The target is an ArsR/SmtB family transcription factor from Neorhizobium galegae: MTREFTFNAEKALARLELMSHPARYQVLEMVSGRELDVKTLVAAVGLKQSALSQHLKKLRDAGLVETRRDRQTIFYSCRDEAVGKILKTLSSLRSLRRIRS

The starting binder is an antibody Fv: VH: DVQLQESGPSLVKPSQTLSLTCSVTGDSITRHESSWIRKFPGNRLEYMGYVDSKTEDYYNPSLKSRISITRDTSKNQYYLDLNSVTTEDTATYYCANGIPDYWGQGTLVTVSA VL: DIVLTQSPATLSVTPGNSVSLSCRASQSVSNFLHWYQQKSHESPRLLIKFASVLESGIPSRFSGSGSGTDFTLSINSVETEDFGMYFCQQDRYSPYTFGGGTKLEIK

Computed backbone of the complex, before any changes:
């Protein structure tokens, strides 16, 4: 039986590259732990729908989000556990502050 | 459409475990994060945590050593267990879904000797 | 922890008039701020999500604005059914926190 590593640096780097764009990062933050429809994403992100659709496509194609259709409504949710862990880690960090003199 | 209802004891003694059930109708609990929120006397709300089938769970750090949220998909129910309660855990407990956009009716739990 | 400060604590208004409720965050939460209404003996109800997105089924007299640290819930032409408690909530940073609430009451 061949031992396999569970970590893949190439996959990890691809994930980070997708997350680095401000719009995609915001989408992932919004759908982490919840399911949101496209109308809500468009309204909250503040991009034109066509621009947001291109970002959503990149996230879907990479498997970081998934969709569900309910009648005429499409819902997005985060599919990737590693993205969830990264987001929680980043959200626990604090911004550097000026040191008071 | 989607309805949530809390059930469980209204009185719990200090040091015991508070256990509540949320019964969900109108949709599957696997479609939504399953959360608990509580309201203390004096109108202070606290987000306790959620579990989700697709991403990592969330627990409020102040409760992380005492809280557990679990699900039973066959019954479409999820549960809160809060260990080692004190009188400071007296509150109205809500189960909730989404942002949350859906809330249960709430159940008052009093922790008293 | 991010503190959400709601003001005023109590707001008295005659039905038909318009009001604005304030929520100020101790540090930026971007647009990850949500508004809830809670009437006596009822559960909270989501009004506004992500600072400005009206929840389905909520009357259009409710609106939200702001981003970062300063947020406003506006109610145009307050109706008698609008009296109660209003809470803001952020879920950008752990721990997720609520504001202390504003009580909207009849003048």
């Amino acid at each position: 039986m061949t031992r396999e590593f569970t970590f893949n640096a190439e996959k990890a780097l691809a994930r980070l590259e997708l997350m680095s764009h401000p719009a995609r990062y915001q989408v992932l933050e919004m759908v982490s732990g919840r399911e949101l429809d496209v109308k809500t994403l468009v309204a909250a992100v503040g991009l034109k729908q066509s621009a947001l659709s291109q970002h959503l496509k990149k996230l879907r194609d990479a498997g970081l989000v998934e969709t569900r259709r309910d009648r005429q409504t499409i819902f997005y949710s985060c599919r990737d556990e590693a993205v969830g862990k990264i987001l929680k880690t980043l959200s626990s960090l604090r911004s550097l502050r000026r040191i008071r003199s | 459409d989607v309805q949530l209802q809390e059930s469980g004891p209204s009185l719990v003694k200090p040091s015991q475990t508070l256990s509540l059930t949320c019964s969900v109708t109108g949709d599957s609990i696997t479609r939504h994060e399953s959360s608990w929120i509580r309201k203390f006397p004096g109108n202070r709300l606290e987000y306790m945590g959620y579990v989700d089938s697709k991403t990592e769970d969330y627990y409020n750090p102040s409760l992380k050593s005492r809280i557990s949220i679990t699900r039973d998909t066959s019954k479409n129910q999820y549960y809160l267990d809060l260990n080692s309660v004190t009188t400071e855990d007296t509150a109205t407990y809500y189960c909730a879904n989404g942002i949350p956009d859906y809330w249960g009716q709430g159940t008052l739990v009093t922790v008293s000797a | 922890d991010i503190v959400l400060t709601q003001s005023p604590a109590t707001l008295s208004v005659t039905p038909g008039n318009s009001v604005s409720l304030s929520c100020r965050a101790s540090q930026s939460v971007s647009n990850f701020l949500h508004w809830y209404q809670q009437k006596s003996h009822e559960s909270p109800r989501l009004l506004i999500k992500f600072a400005s997105v009206l929840e389905s089924g909520i009357p259009s007299r409710f609106s939200g604005s702001g981003s970062g640290t300063d947020f406003t819930l506006s109610i145009n032409s307050v109706e008698t059914e609008d009296f109660g408690m209003y809470f803001c909530q952020q879920d950008r940073y752990s721990p997720y926190t609520f504001g202390g609430g504003t009580k909207l009451e009849i003048k």

The site centres on the target's Ser32 to Asp37 loop, with helical Met30, Thr40 and Ala44 on one side and the Cys78 to Asp80 loop and its following helix on the other. Binder residues always carry VH or VL here, and numbering is sequential along each chain. All structures and binding outcomes are computed predictions, not measurements. Each trial is compared with the parent, the best design so far.

## Trial 1: VL 50

With VL p.Phe50Gln in place, the Fv is predicted to bind far worse. VL Phe50, in CDR-L2, rests against Met30, Leu36, Thr40 and Ala44. Glutamine probably suits this largely nonpolar patch poorly, and the variant has no reliable placement. The parent stays.

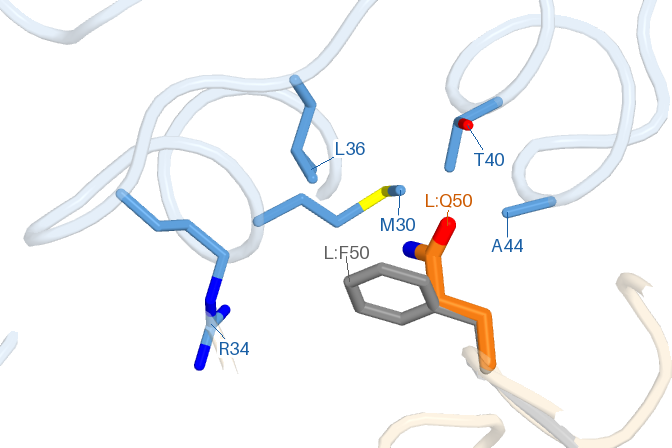
VL p.Phe50Gln overlaid on the parent's pose, with the old side chain gray, the new one orange, and target Met30, Leu36, Thr40 and Ala44 blue. The close-ups each come from a single predicted structure, whose polar contacts are dashed; some don't hold up in repeat predictions, and the text doesn't count them.

## Trial 2: VL 93

The VL p.Tyr93Phe variant is expected to bind about as strongly as the parent. Either ring in CDR-L3 lies against Ser91, so the hydroxyl seems dispensable. Tyrosine is retained.

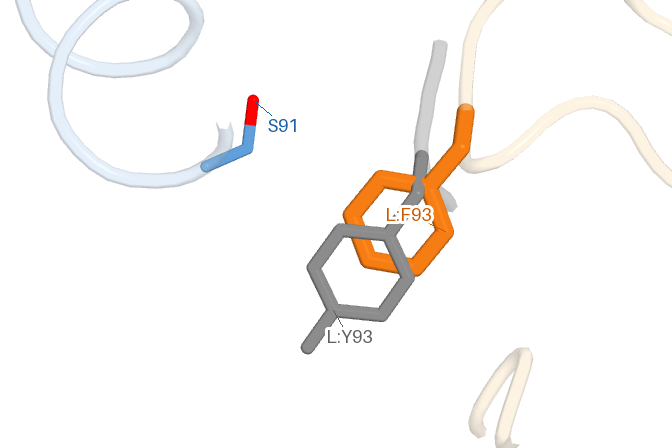
VL p.Tyr93Phe beside target Ser91.

## Trial 3: VL 50

What happens to predicted binding with VL p.Phe50Tyr is that it falls steeply. Only a hydroxyl is added, yet the Fv no longer docks convincingly. The patch around Met30 and Leu36 may lack room or a hydrogen-bond partner for a polar group, so phenylalanine stays.

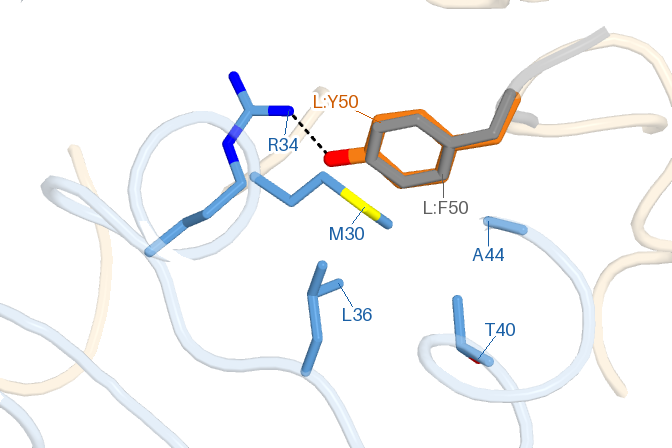
VL p.Phe50Tyr among target Met30, Arg34, Leu36, Thr40 and Ala44.

## Trial 4: VH 33, VL 32 and VL 49

Here VH p.Glu33Asp, VL p.Phe32Tyr and VL p.Lys49Arg are examined together. Modelled binding is greatly diminished, and all are dropped. In the parent, VH Glu33 touches Gly33 and Arg34, VL Phe32 covers Glu29 and Met30, and VL Lys49 hydrogen-bonds to Thr40. Each substitution looks conservative, but no trustworthy complex emerges, and none can be blamed individually.

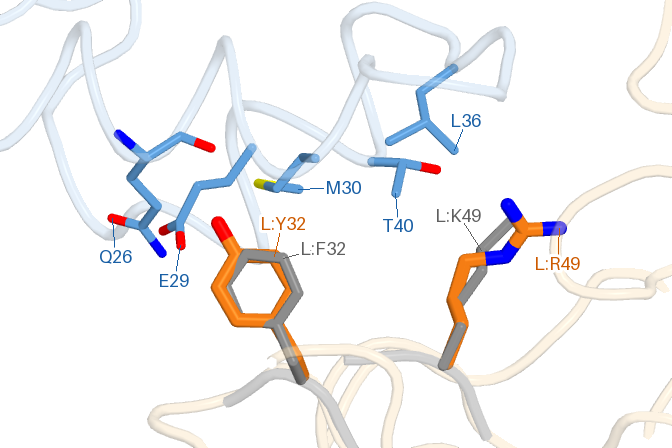
VL p.Phe32Tyr and VL p.Lys49Arg overlaid on the parent's pose, near target Glu29, Met30 and Thr40.

## Trial 5: VH 32

For VH p.His32Asn, computed affinity is higher than the parent's. The CDR-H1 histidine makes no lasting contact, whereas asparagine lies against Arg34 and hydrogen-bonds to the Glu35 backbone. The backbones of VH Thr30 and VH Arg31 also gain hydrogen bonds to Arg79, suggesting that the compact amide helps the whole loop settle. This becomes the parent.

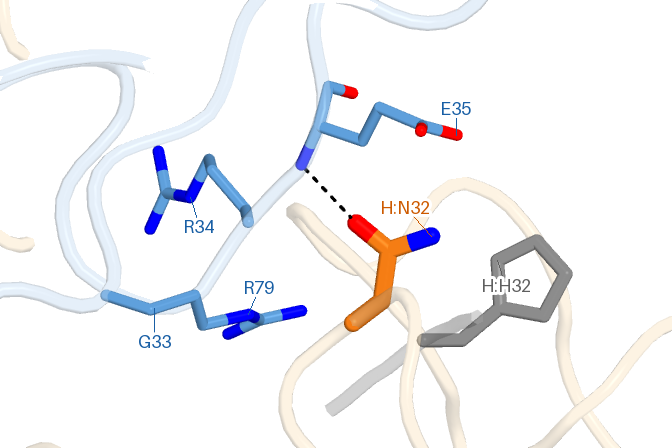
VH p.His32Asn with target Gly33, Arg34, Glu35 and Arg79.

## Trial 6: VL 93

With VL p.Tyr93Phe on the new parent, predicted binding is about the same. The tyrosine now touches and hydrogen-bonds to Arg94 besides touching Ser91, while phenylalanine keeps only Ser91. That bond apparently adds little, and the parent stands.

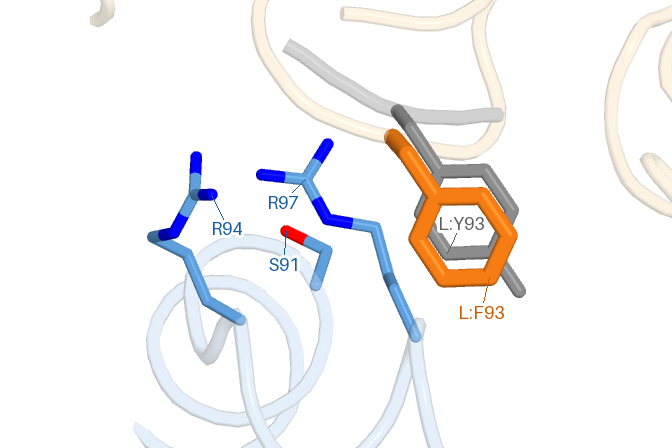
VL p.Tyr93Phe near target Ser91, Arg94 and Arg97.

## Trial 7: VH 54, VL 27 and VL 53

The variant combining VH p.Lys54Gln, VL p.Gln27Asp and VL p.Val53Thr is expected to bind much less strongly. In the parent, VH Lys54 leans on Arg79, VL Gln27 hydrogen-bonds to Arg98, and VL Val53 meets Thr40, Ala43 and Ala44. Altered charge or lost nonpolar packing could matter, but without a dependable structure the cause is unresolved. None is kept.

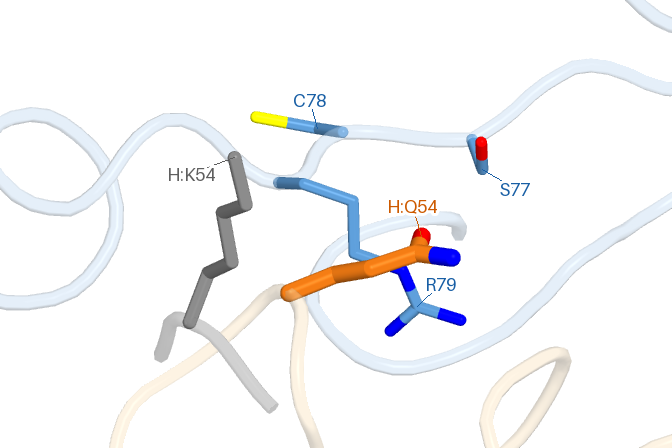
VH p.Lys54Gln overlaid on the parent's pose, by target Ser77, Cys78 and Arg79.

## Trial 8: VH 55

With VH p.Thr55Gly, modelled binding goes up sharply. The CDR-H2 threonine only grazes Ser32, Gly33, Cys78 and Asp80, and glycine has no steady contact, so the benefit looks indirect. VH Ser53 gains hydrogen bonds to the Gly33 backbone through both its backbone and its side chain, although backbone bonds from VH Arg31 to Arg79 and from VH Glu33 to Gly33 disappear. Glycine may give the loop the room or flexibility to reseat. It is carried forward.

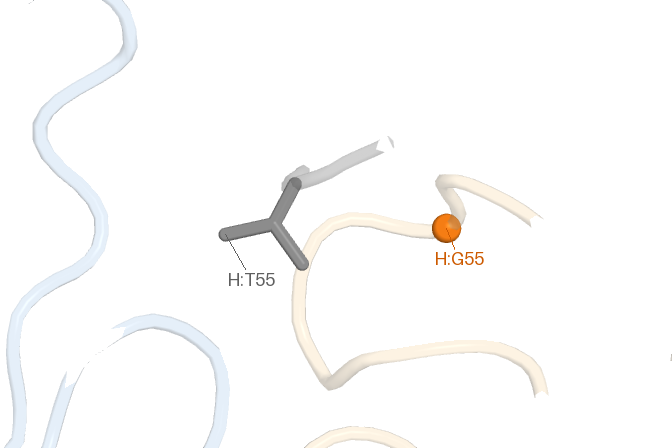
VH p.Thr55Gly with the old binder overlaid on the new pose, and no target residue near enough to draw.

## Trial 9: VH 33, VH 54 and VL 94

Here the substitutions are VH p.Glu33Tyr, VH p.Lys54Arg and VL p.Ser94Phe. Predicted binding is enhanced, and all three enter the parent.

VH Tyr33 keeps the Arg34 contact, adds Gly33 and hydrogen-bonds to the Ser32 backbone. Where lysine merely touches Arg79, VH Arg54 also reaches Glu81 and hydrogen-bonds to Ser32 and the backbones of Cys78, Arg79 and Asp80, as suits a guanidinium group with several donors. VL Phe94 loses serine's faint contact with Arg94. The VH pair looks the likelier source of the gain, but no substitution is isolated.

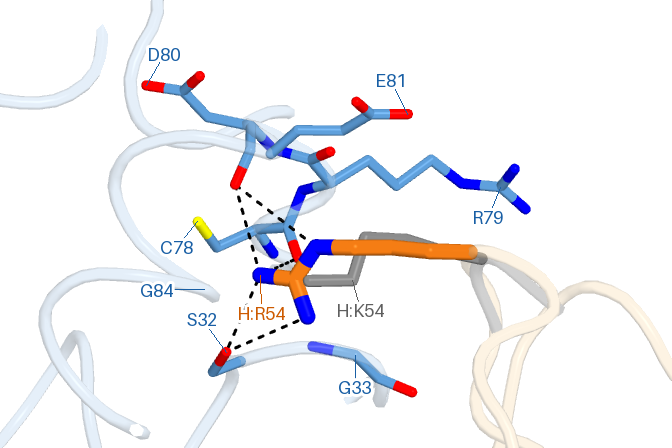
VH p.Lys54Arg with target Ser32, Cys78, Arg79, Asp80 and Glu81.

## Trial 10: VH 33, VH 53 and VL 31

For VH p.Tyr33Ile, VH p.Ser53Pro and VL p.Asn31Leu together, computed affinity is far lower. VH Ile33 just brushes Gly33, losing the Ser32 bond. VH Pro53 still touches Gly33 but has neither an amide hydrogen nor a hydroxyl to offer it. VL Leu31 meets Gln26 and Ala44 without asparagine's hydrogen bonds to them. Collectively, nonpolar contact seems a poor replacement for these bonds, and the set is discarded.

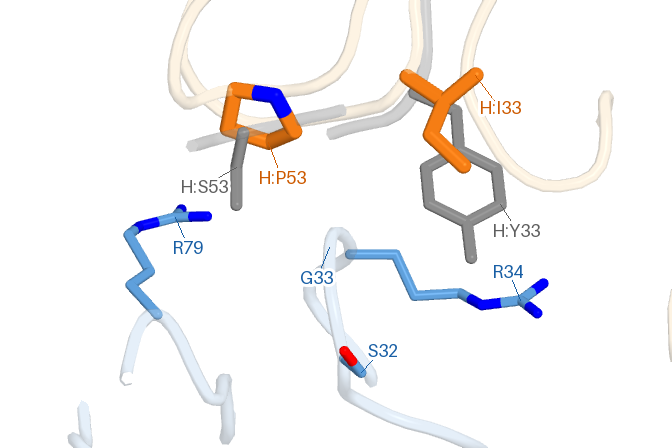
VH p.Ser53Pro and VH p.Tyr33Ile around target Ser32, Gly33, Arg34 and Arg79.

## Trial 11: VH 30

With VH p.Thr30Ser in place, the Fv is predicted to bind about equally well. The bond to Arg79 comes from this residue's backbone and survives loss of the methyl group. A new salt bridge from VL Lys49 to Asp37 brings no evident benefit, and threonine stays.

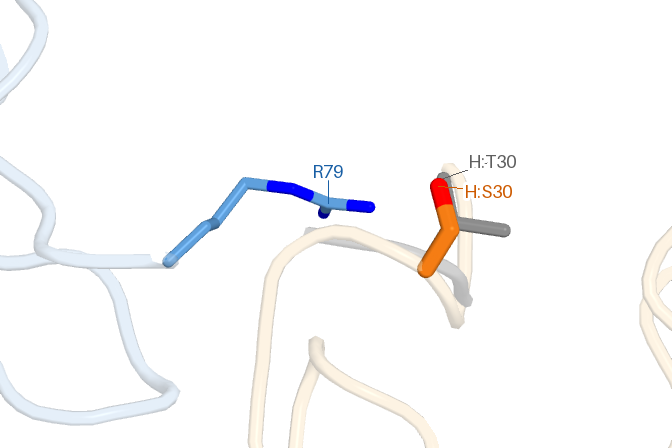
VH p.Thr30Ser beside target Arg79.

## Trial 12: VL 93

The VL p.Tyr93Trp variant is expected to bind about as strongly as the parent. The larger ring reaches Arg94 as well as Ser91, yet this position seems indifferent among the aromatics tried. The parent is unchanged.

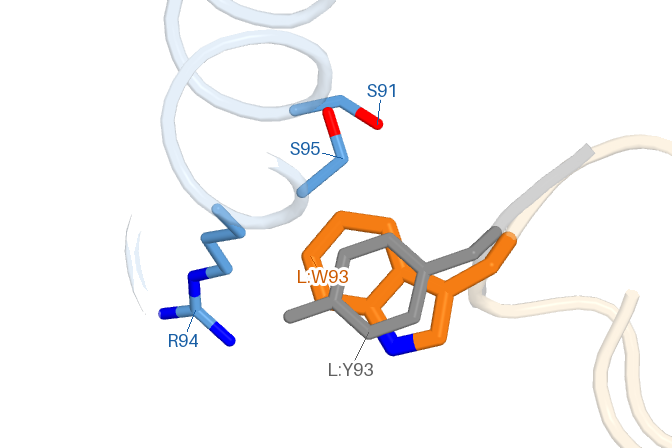
VL p.Tyr93Trp near target Ser91, Arg94 and Ser95.

## Trial 13: VL 53

What happens to modelled binding with VL p.Val53Ile is that it stays put. Isoleucine keeps Ala43 and Ala44 and extends to Thr40. The extra carbon appears to fit without helping, so valine remains.

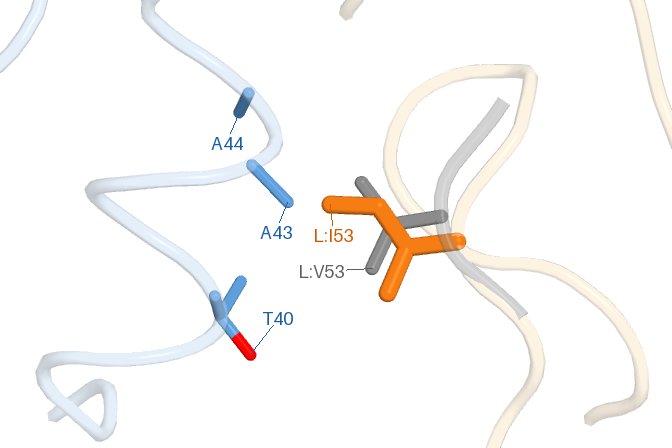
VL p.Val53Ile against target Thr40, Ala43 and Ala44.

## Trial 14: VH 58

Here VH p.Tyr58Arg is examined. Predicted binding is essentially unaffected. Both side chains lie along Lys88, and arginine puts a like charge nearby, which flexible side chains may accommodate. It is not adopted.

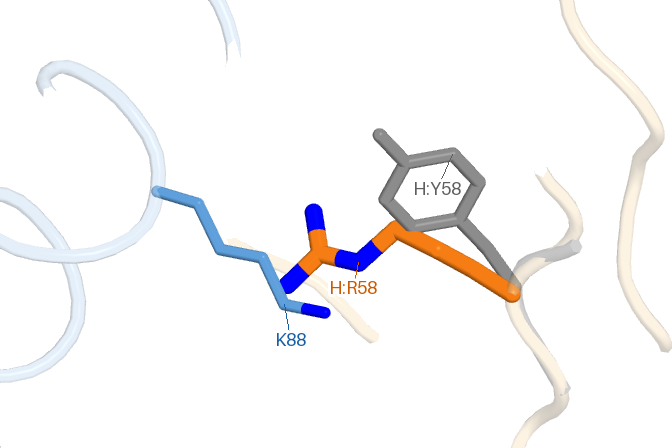
VH p.Tyr58Arg beside target Lys88.

## Trial 15: VH 33, VH 54 and VL 50

For VH p.Tyr33Asn, VH p.Arg54Glu and VL p.Phe50Asn together, computed affinity is far below the parent's, with no credible binding arrangement. The set removes rings from the Gly33 loop and the Met30 patch, and replaces arginine's donors with an acid near Asp80 and Glu81. The earlier VL 50 results suggest that substitution alone could suffice, leaving the others' cost unknown. The parent stays.

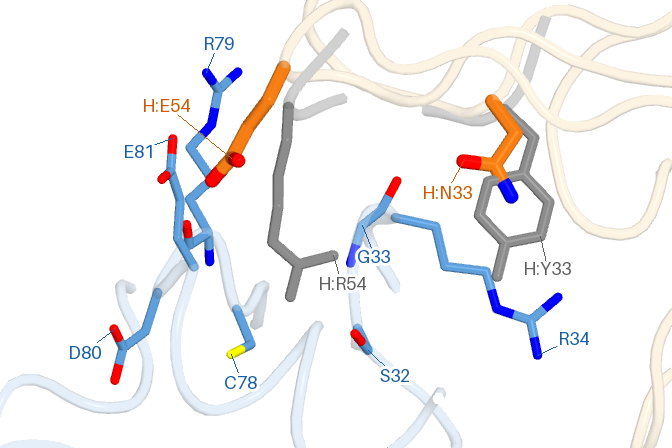
VH p.Arg54Glu and VH p.Tyr33Asn overlaid on the parent's pose, with target Ser32 to Arg34 and Cys78 to Glu81.

## Trial 16: VH 27

With VH p.Asp27Asn in place, expected binding is about the same. Asparagine removes a like charge near Glu35 and only skims Glu35 and Arg68, while VH Asn32 loses its Arg34 contact. The repulsion may be weak, or the effects may cancel. Aspartate is retained.

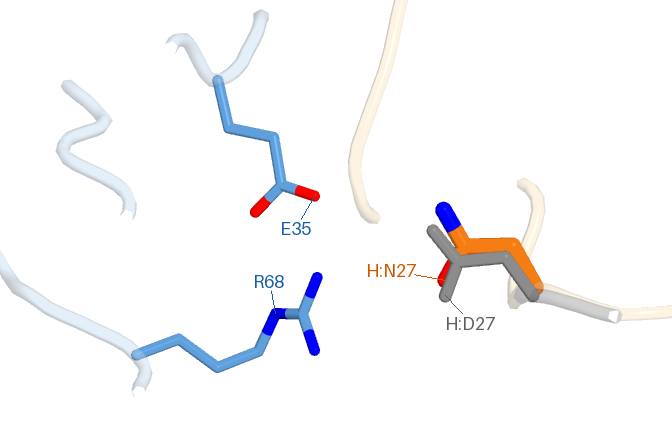
VH p.Asp27Asn near target Glu35 and Arg68.

## The resulting design

The best design comes from trial 9 and is predicted to bind far better than the start, with a confidently modelled interface. It carries VH p.His32Asn, VH p.Glu33Tyr, VH p.Lys54Arg, VH p.Thr55Gly and VL p.Ser94Phe.

Its sequence is: VH: DVQLQESGPSLVKPSQTLSLTCSVTGDSITRNYSSWIRKFPGNRLEYMGYVDSRGEDYYNPSLKSRISITRDTSKNQYYLDLNSVTTEDTATYYCANGIPDYWGQGTLVTVSA VL: DIVLTQSPATLSVTPGNSVSLSCRASQSVSNFLHWYQQKSHESPRLLIKFASVLESGIPSRFSGSGSGTDFTLSINSVETEDFGMYFCQQDRYFPYTFGGGTKLEIK

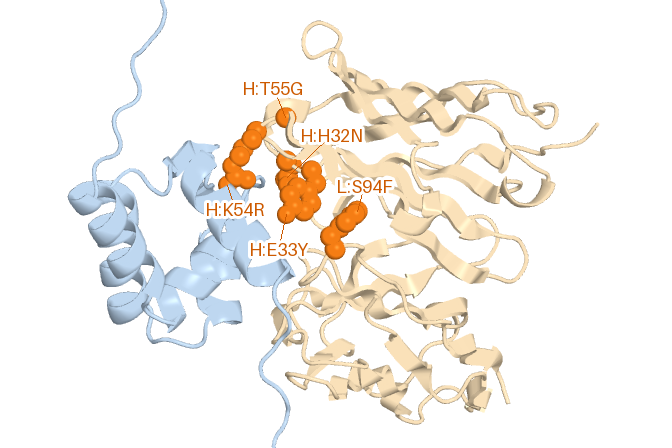
The final complex, with the target pale blue, the binder pale orange and side chains that differ from the start as orange spheres.

## What this target wants

The predictions favor a nonpolar ring, VL Phe50, on the patch formed by Met30, Leu36, Thr40 and Ala44, with valine or isoleucine at VL 53. Nearby, VL Asp91 and VL Arg92 form salt bridges with Arg34 and Glu29, though neither is tested.

At the target's loops, they favor hydrogen bonds to exposed backbone. That means a small amide at VH 32 and glycine at VH 55, both of which seem to help their neighbours form such bonds. VH Tyr33, VH Ser53, VH Arg54 and, on the helical side, VL Asn31 supply donors, although their support comes only from contacts and combined substitutions.

VH 27, VH 30, VH 58 and VL 93 tolerate the alternatives tried. The predictions argue against polar groups at VL 50, even a single hydroxyl, and against trading the hydrogen-bond network for purely nonpolar side chains.